# Side-chain swaps in an antibody Fv designed against YfhG

The target was the YfhG lipoprotein from Kushneria, possibly a single domain of it: MRYRFLPWLCAALLLLGGCQANQTQQTTGIQCYTHGIPTLVDNGCMLPTWVAFGLKSQTADDGWRDQVLQYMDGDTLREKLVRATALAWGDAEHWEEASRLFENNIDQAPVGIRPLLEQWQGGLAQRRHMQDSSQRQGEDTAELKAHIKRLRQENDRLSAKLDALTAIEESMNQRRSSP

The starting Fv was: VH: EVQLVESGGGLIQPGGSLRLSCAASGLTISSVAMSWVRQAPGKGLEWVSVIVISGKTSYADSVKGRFTISRDNSKNTLYLQMNSLRAEDTAVYYCARVSLSNESWGQGTLVTVSS VL: DIQMTQSPSSLSASVGDRVTITCQASQDGLNLLNWYQQKPGKAPKLLIYDITSLKTGVPSRFSGSGSGTDFTFTISSLQPEDIATYYCQQGDLWKSTFGQGTRLEIK

This is the structural model for those sequences.
Amino acid sequence: MRYRFLPWLCAALLLLGGCQANQTQQTTGIQCYTHGIPTLVDNGCMLPTWVAFGLKSQTADDGWRDQVLQYMDGDTLREKLVRATALAWGDAEHWEEASRLFENNIDQAPVGIRPLLEQWQGGLAQRRHMQDSSQRQGEDTAELKAHIKRLRQENDRLSAKLDALTAIEESMNQRRSSP
Amino acid sequence: EVQLVESGGGLIQPGGSLRLSCAASGLTISSVAMSWVRQAPGKGLEWVSVIVISGKTSYADSVKGRFTISRDNSKNTLYLQMNSLRAEDTAVYYCARVSLSNESWGQGTLVTVSS
Amino acid sequence: DIQMTQSPSSLSASVGDRVTITCQASQDGLNLLNWYQQKPGKAPKLLIYDITSLKTGVPSRFSGSGSGTDFTFTISSLQPEDIATYYCQQGDLWKSTFGQGTRLEIK
Repeated sequence: MRYRFLPWLCAALLLLGGCQANQTQQTTGIQCYTHGIPTLVDNGCMLPTWVAFGLKSQTADDGWRDQVLQYMDGDTLREKLVRATALAWGDAEHWEEASRLFENNIDQAPVGIRPLLEQWQGGLAQRRHMQDSSQRQGEDTAELKAHIKRLRQENDRLSAKLDALTAIEESMNQRRSSP
Repeated sequence: EVQLVESGGGLIQPGGSLRLSCAASGLTISSVAMSWVRQAPGKGLEWVSVIVISGKTSYADSVKGRFTISRDNSKNTLYLQMNSLRAEDTAVYYCARVSLSNESWGQGTLVTVSS
Repeated sequence: DIQMTQSPSSLSASVGDRVTITCQASQDGLNLLNWYQQKPGKAPKLLIYDITSLKTGVPSRFSGSGSGTDFTFTISSLQPEDIATYYCQQGDLWKSTFGQGTRLEIK
């Protein structure tokens, strides 16, 4: 069997949210611990552990995220890239910081994970762009609704004036026809 | 500056119970992961337990079912409840803040389990 | 479980000597390997974290290296104040294991 890494990567990608059971991903000849915070030690376990961490980051709650951020609160390359990843799938208020961490640090990452991190950076940029576009569209819609409301109020006012003038005209006609 | 101060150690008979305390200053205990590590006289360090920010806990196999780590956030204090104590639990017990680069340790408190 | 095999258990060296201590982990891809110094009657002091990173204030004569399952701690030129017991530690946030310790003495 010559697909030691491919089945492992596919299993890790297909096992979203299921890594809480202390299962060791097993491939022929290599056992990698994928339930922890990844390292930048450039060996055959680096890519699988970063993939598993990215998948966990996507499904984890805020409690897990806070633990990772507090634990990895220093200034090494590993710590910055781990924080970038954890923040990338957190609340939108943290996405600018995640983007900055990726932008400033990806080019220093080992080549074996750099394309993965670049894909994550690109996905984050796309999510930020989509959020900005939706926010602007919502603001434009609110302005249009306010304008429509003002026009309706003005039309009601003009219609009331027209009705009043019509009533005055009718009363004046009644006085002339009356003896 | 972070300071961790353990207390509650002493002499206890086998089968007894004891609760250790770790009072923290300079950090908020609910905002960090905290651990207990012990060292038997003349022996090496042995990790005992951790409580993480969410409140989830983990234990060394040697103490599972007998020891309970907990914290009281209003008192900013970490605890280790030790039940069914055995002679092999005799050790200096340290509390520590768990961080990759910013770890802090207390001075330790001695627990002696002897008849 | 993570197991750490540290060697040697004790070591005697002269001032100025290069000192090497090793740890072997039972699993590859683990997150942390730290090195601690402990002097008698004191709490352990972190010297090296994340395999190679020196803690602030630690002299440059201390270094760490390694990858996979094999890790090395080195004192490039032993000083009298380096008499201590040294421990490696490996684990993640949820579980941790210390090596057995290496007692270092000056001849």

Numbering runs sequentially along each chain, with antibody residues marked VH or VL. All structures were predicted by computer, and all outcomes were calculated from their interfaces rather than measured.

## The site

In the starting model, VH lay against target residues D66, Q67, Q70, Y71 and E79, all in helices, and loop residues M72 and D73. VL shared target Y71, reached R78, and met a second patch running from Y33 to C45.

## Step 1: VL L32A

This swap shortened a CDR-L1 leucine that rested against target Y71. Computed binding went up sharply, and the variant became the running best.

The alanine only grazed target R78. VH S99 gained a hydrogen bond to the backbone of target Y71, while CDR-L1 lost packing against target Y33, I37 and C45. Removing bulk may have let the Fv settle better around the tyrosine.

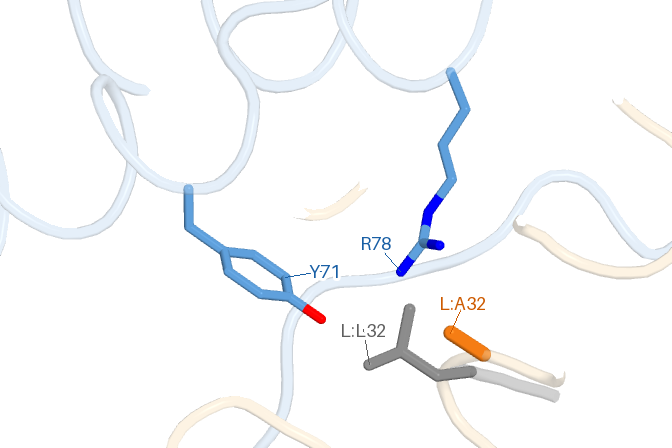
VL L32A is shown near target Y71 and R78, with the old side chain gray, the new one orange and target residues blue. Only one of the repeated predictions is pictured each time, with dashes for its possible hydrogen bonds; the description keeps to bonds found in a majority of the models.

## Step 2: VH V32T + L100P + S101M

VH V32 had touched target Q70, and VH S101 had hydrogen-bonded to target E79. VH L100 had contacted target Y71, M72 and E79, with a backbone hydrogen bond to Y71. The combination ranked higher and was carried forward.

The threonine added a hydrogen bond to target Q70, and the methionine lay along target T76 and E79. Proline, which has no amide hydrogen, lost the backbone bond. The gains may have outweighed that loss, though no swap was tested alone.

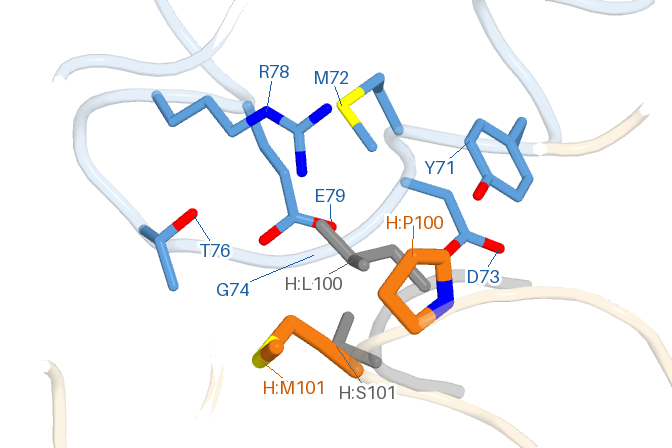
VH L100P + S101M are shown with target Y71, M72, T76 and E79.

## Step 3: VH N102S

The asparagine, in CDR-H3, had touched and hydrogen-bonded to target D73. With serine, the design ranked far below the running best and was dropped.

Serine made no stable contact, and the salt bridge from VH R97 to target D73 also disappeared. The shorter side chain probably could not sustain the polar network around that aspartate.

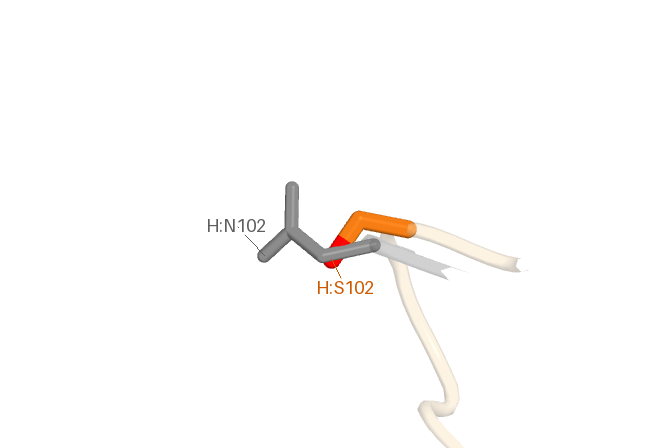
VH N102S is shown with the old binder laid onto the new pose.

## Step 4: VL G29L + L93T

VL G29 had brushed target Q31, Y33 and C45. VL L93 had leaned on target Q67 and Y71, its backbone hydrogen-bonding to Y71. The pair was computed to be strongly unfavorable and was set aside.

No reliable pose emerged, so contacts could not explain the result. Lost glycine flexibility and lost leucine packing were both possible causes.

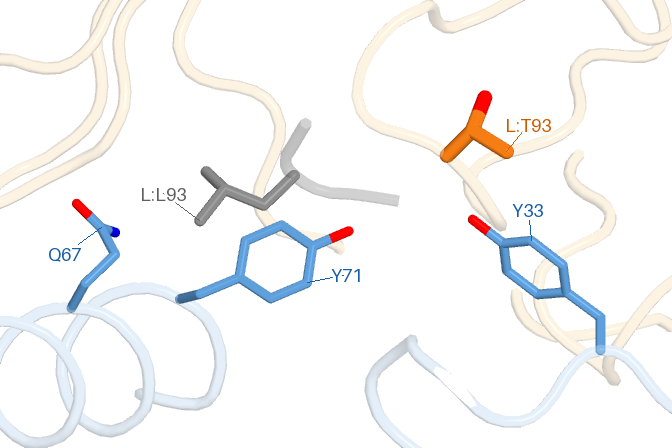
VL L93T is overlaid on the earlier pose, beside target Y33, Q67 and Y71.

## Step 5: VH R97K + VH V98H + VL G29T

VH R97 had formed a salt bridge with target D73, while VH V98 had touched target Y71 and bonded through its backbone to Q70. VL G29 had made only glancing contacts. Computed binding fell steeply, leaving the running best unchanged.

The Fv could not be placed with confidence. This step and the previous one both replaced VL G29, hinting that CDR-L1 needed glycine, though neither isolated it.

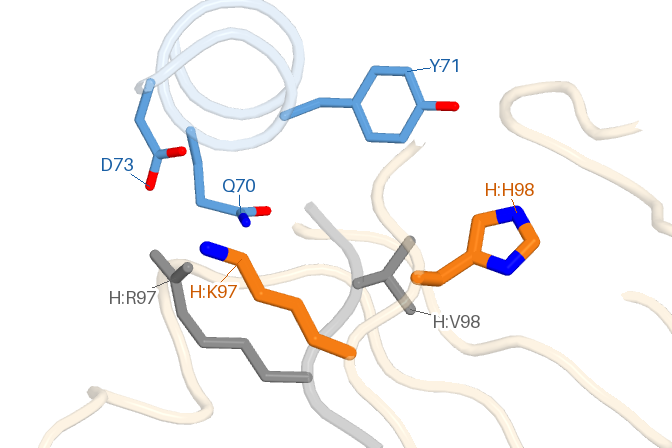
VH R97K + V98H are overlaid on the earlier pose, beside target Q70, Y71 and D73.

## Step 6: VH T32V + V52I + I53K

VH T32 had hydrogen-bonded to target Q70, VH V52 had touched target Q67, and VH I53 had spanned target D66, Q67 and Q70. The variant ranked about level with the running best and was not adopted.

The valine lost the hydrogen bond, the isoleucine still met target Q67, and the lysine made only a backbone bond to target Q70. New packing elsewhere, including VL L93 against target I37 and V68, may have offset the losses.

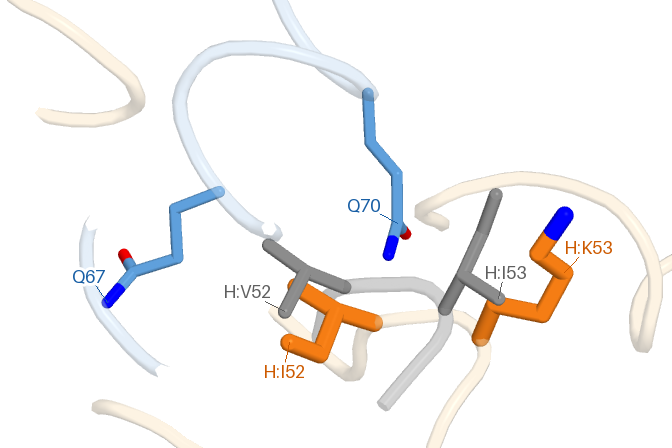
VH V52I + I53K are shown near target Q67 and Q70, with the old binder laid onto the new pose.

## Step 7: VH P100E + VL D50I

VH P100 had rested on target Y71 and M72. VL D50 had touched target T39 and formed a salt bridge with R78. This design ranked much lower and was discarded.

The glutamate hydrogen-bonded to target Y71 and made its own salt bridge with R78, which the isoleucine scarcely reached. Packing against target T76 was lost. The new bonds perhaps could not repay the cost of burying a charge and removing the original pairing.

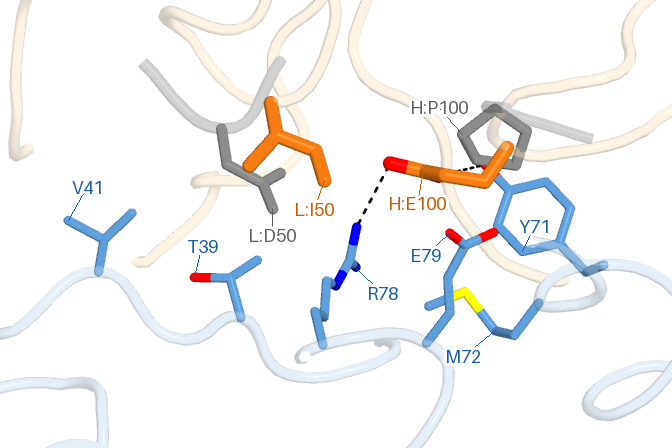
VH P100E + VL D50I are shown with target T39, Y71, M72 and R78.

## Step 8: VH A33L + VL N31W

The backbone of VH A33 had hydrogen-bonded to target Q70, and VL N31 had sat against target T39. Computed binding dropped a long way, so neither swap was kept.

The leucine added packing against target Q67 and Q70, but the tryptophan only skimmed T39. The pose shifted, and VH I53 and P100 lost contacts, suggesting that one or both larger side chains fitted poorly.

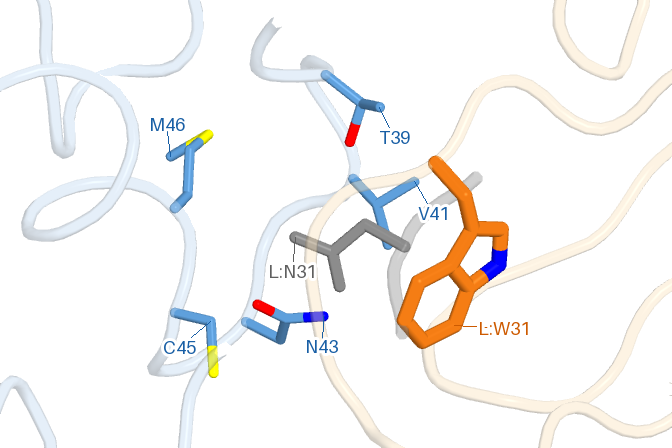
VL N31W is shown with target T39, V41 and N43.

## Step 9: VH S99V

The serine had hydrogen-bonded to target D73. Replacing it was computed to be highly unfavorable, and the running best stood.

Valine, lacking a hydroxyl, lay against target Y71 instead. The Fv moved, and VH T32, A33 and I53 lost contacts with target Q70. The serine had probably helped hold VH in position.

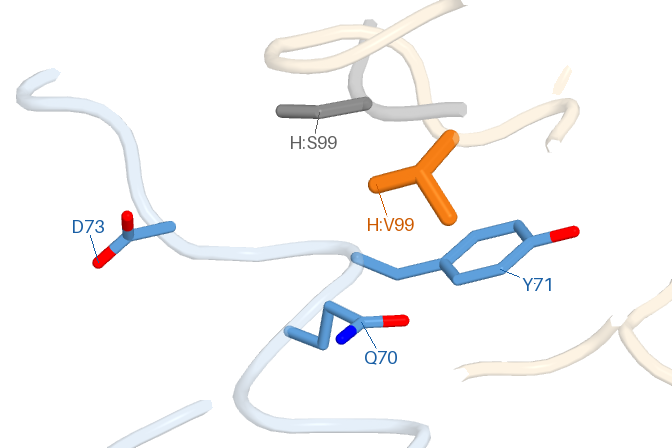
VH S99V is shown with target Q70, Y71 and D73.

## Step 10: VH P100L + VL L30I

VH P100 had contacted target Y71 and M72, while VL L30 had only grazed target Y33. Computed binding went up, making this the running best.

The restored leucine regained its backbone hydrogen bond with target Y71 and spread across Y71, M72, R78 and E79. VL I30 had no lasting contact. Leucine thus seemed the likelier contributor, although the swaps were not separated. If so, step 2 had carried a costly swap along with helpful changes.

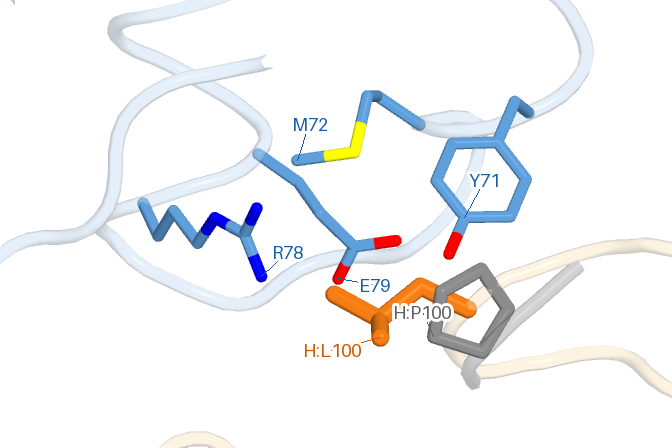
VH P100L is shown with target Y71, M72, R78 and E79.

## Step 11: VH A33Y + VL I51Y

VH A33 had bonded through its backbone to target Q70, and VL I51 had nestled against target V41. The double tyrosine variant ranked far lower and was rejected.

Its pose was too uncertain to interpret. Crowding by either ring was plausible, and step 8 had also enlarged VH A33.

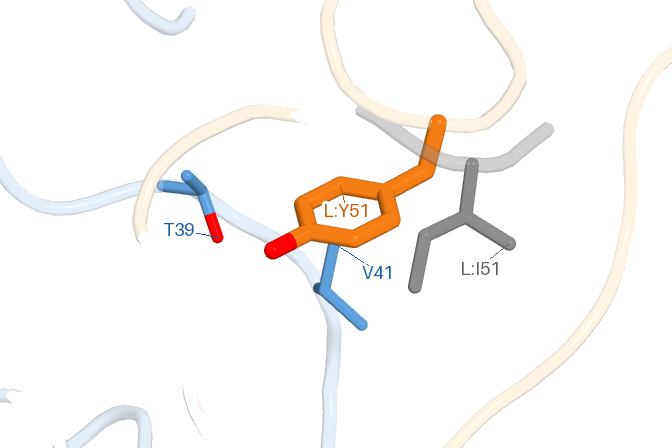
VL I51Y is overlaid on the earlier pose, beside target T39 and V41.

## Step 12: VH V52D + M101S

VH V52 had touched target Q67, and VH M101 had stretched across target G74, T76 and E79. Computed binding went down sharply, and the running best was retained.

The aspartate still met target Q67, while the serine made only a hydrogen bond to E79. VL N31 lost its contacts with target T39, V41 and N43. Lost methionine packing, a partly buried charge, or both could have been responsible.

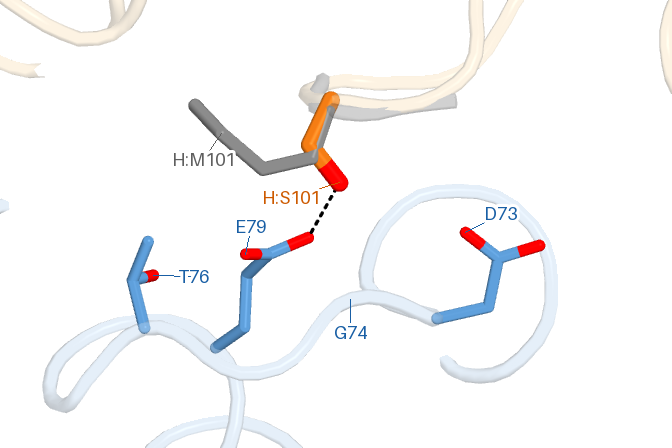
VH M101S is shown with target D73, G74, T76 and E79.

## Step 13: VH A33V + VH S99R + VL D50T

VH A33 and S99 had hydrogen-bonded to target Q70 and D73, respectively, and VL D50 had paired with target R78. Together the swaps were computed to be very unfavorable and were left behind.

The valine kept the backbone bond and touched target Q67. The arginine formed a salt bridge with target D73, but VH R97 lost its own, and the threonine gave up target R78. The added arginine apparently displaced an existing partner.

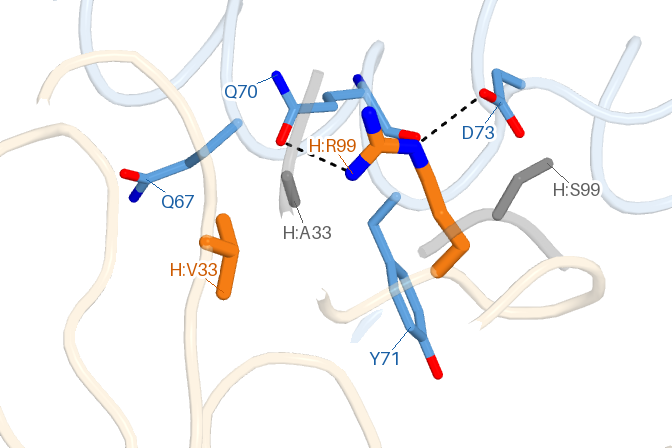
VH A33V + S99R are shown with target Q67, Q70, Y71 and D73.

## Step 14: VL D50K

The aspartate had lain against target T39 and R78, forming a salt bridge with the latter. With lysine, the design ranked far lower and was not kept.

No dependable pose was found. Repulsion from target R78 was a reasonable inference, and every variant lacking this aspartate had fared poorly.

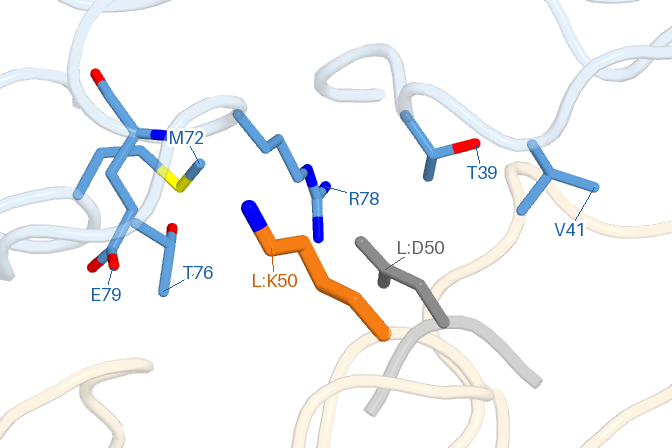
VL D50K is overlaid on the earlier pose, beside target T39, V41 and R78.

## The final design

The overall best came from step 10 and ranked far above the start, with a confidently predicted interface. It carried VH V32T + S101M and VL L30I + L32A.

Its sequence was: VH: EVQLVESGGGLIQPGGSLRLSCAASGLTISSTAMSWVRQAPGKGLEWVSVIVISGKTSYADSVKGRFTISRDNSKNTLYLQMNSLRAEDTAVYYCARVSLMNESWGQGTLVTVSS VL: DIQMTQSPSSLSASVGDRVTITCQASQDGINALNWYQQKPGKAPKLLIYDITSLKTGVPSRFSGSGSGTDFTFTISSLQPEDIATYYCQQGDLWKSTFGQGTRLEIK

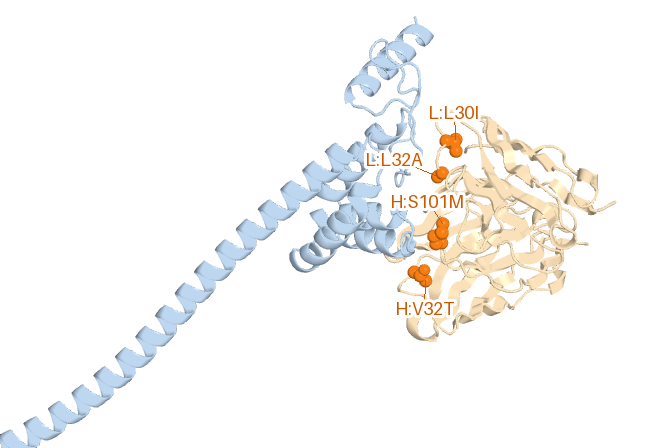
The final complex is shown with the target pale blue, the binder pale orange and side chains that differ from the start as orange spheres.

## What the predictions favored

CDR-H3 carried much of the modelled interface. Around target D73, the predictions favored a positive charge at VH R97 and hydrogen-bonding side chains at VH S99 and N102, the latter two supported by single swaps. Beside them, long hydrophobic side chains at VH L100 and M101 covered target Y71, M72, T76 and E79.

VH T32 offered target Q70 a hydrogen bond, while aliphatic VH V52, VH I53 and VL L93 lined the same helix, though their individual contributions were not isolated. The clearest VL preferences were a small residue at position 32 and an acidic one at position 50, facing target R78.

The predictions argued against disturbing the partners of target D73 or placing a positive charge opposite R78. Less certainly, because those swaps came in combinations, they also argued against replacing VL G29 or adding bulk at VH A33, VL N31 and VL I51.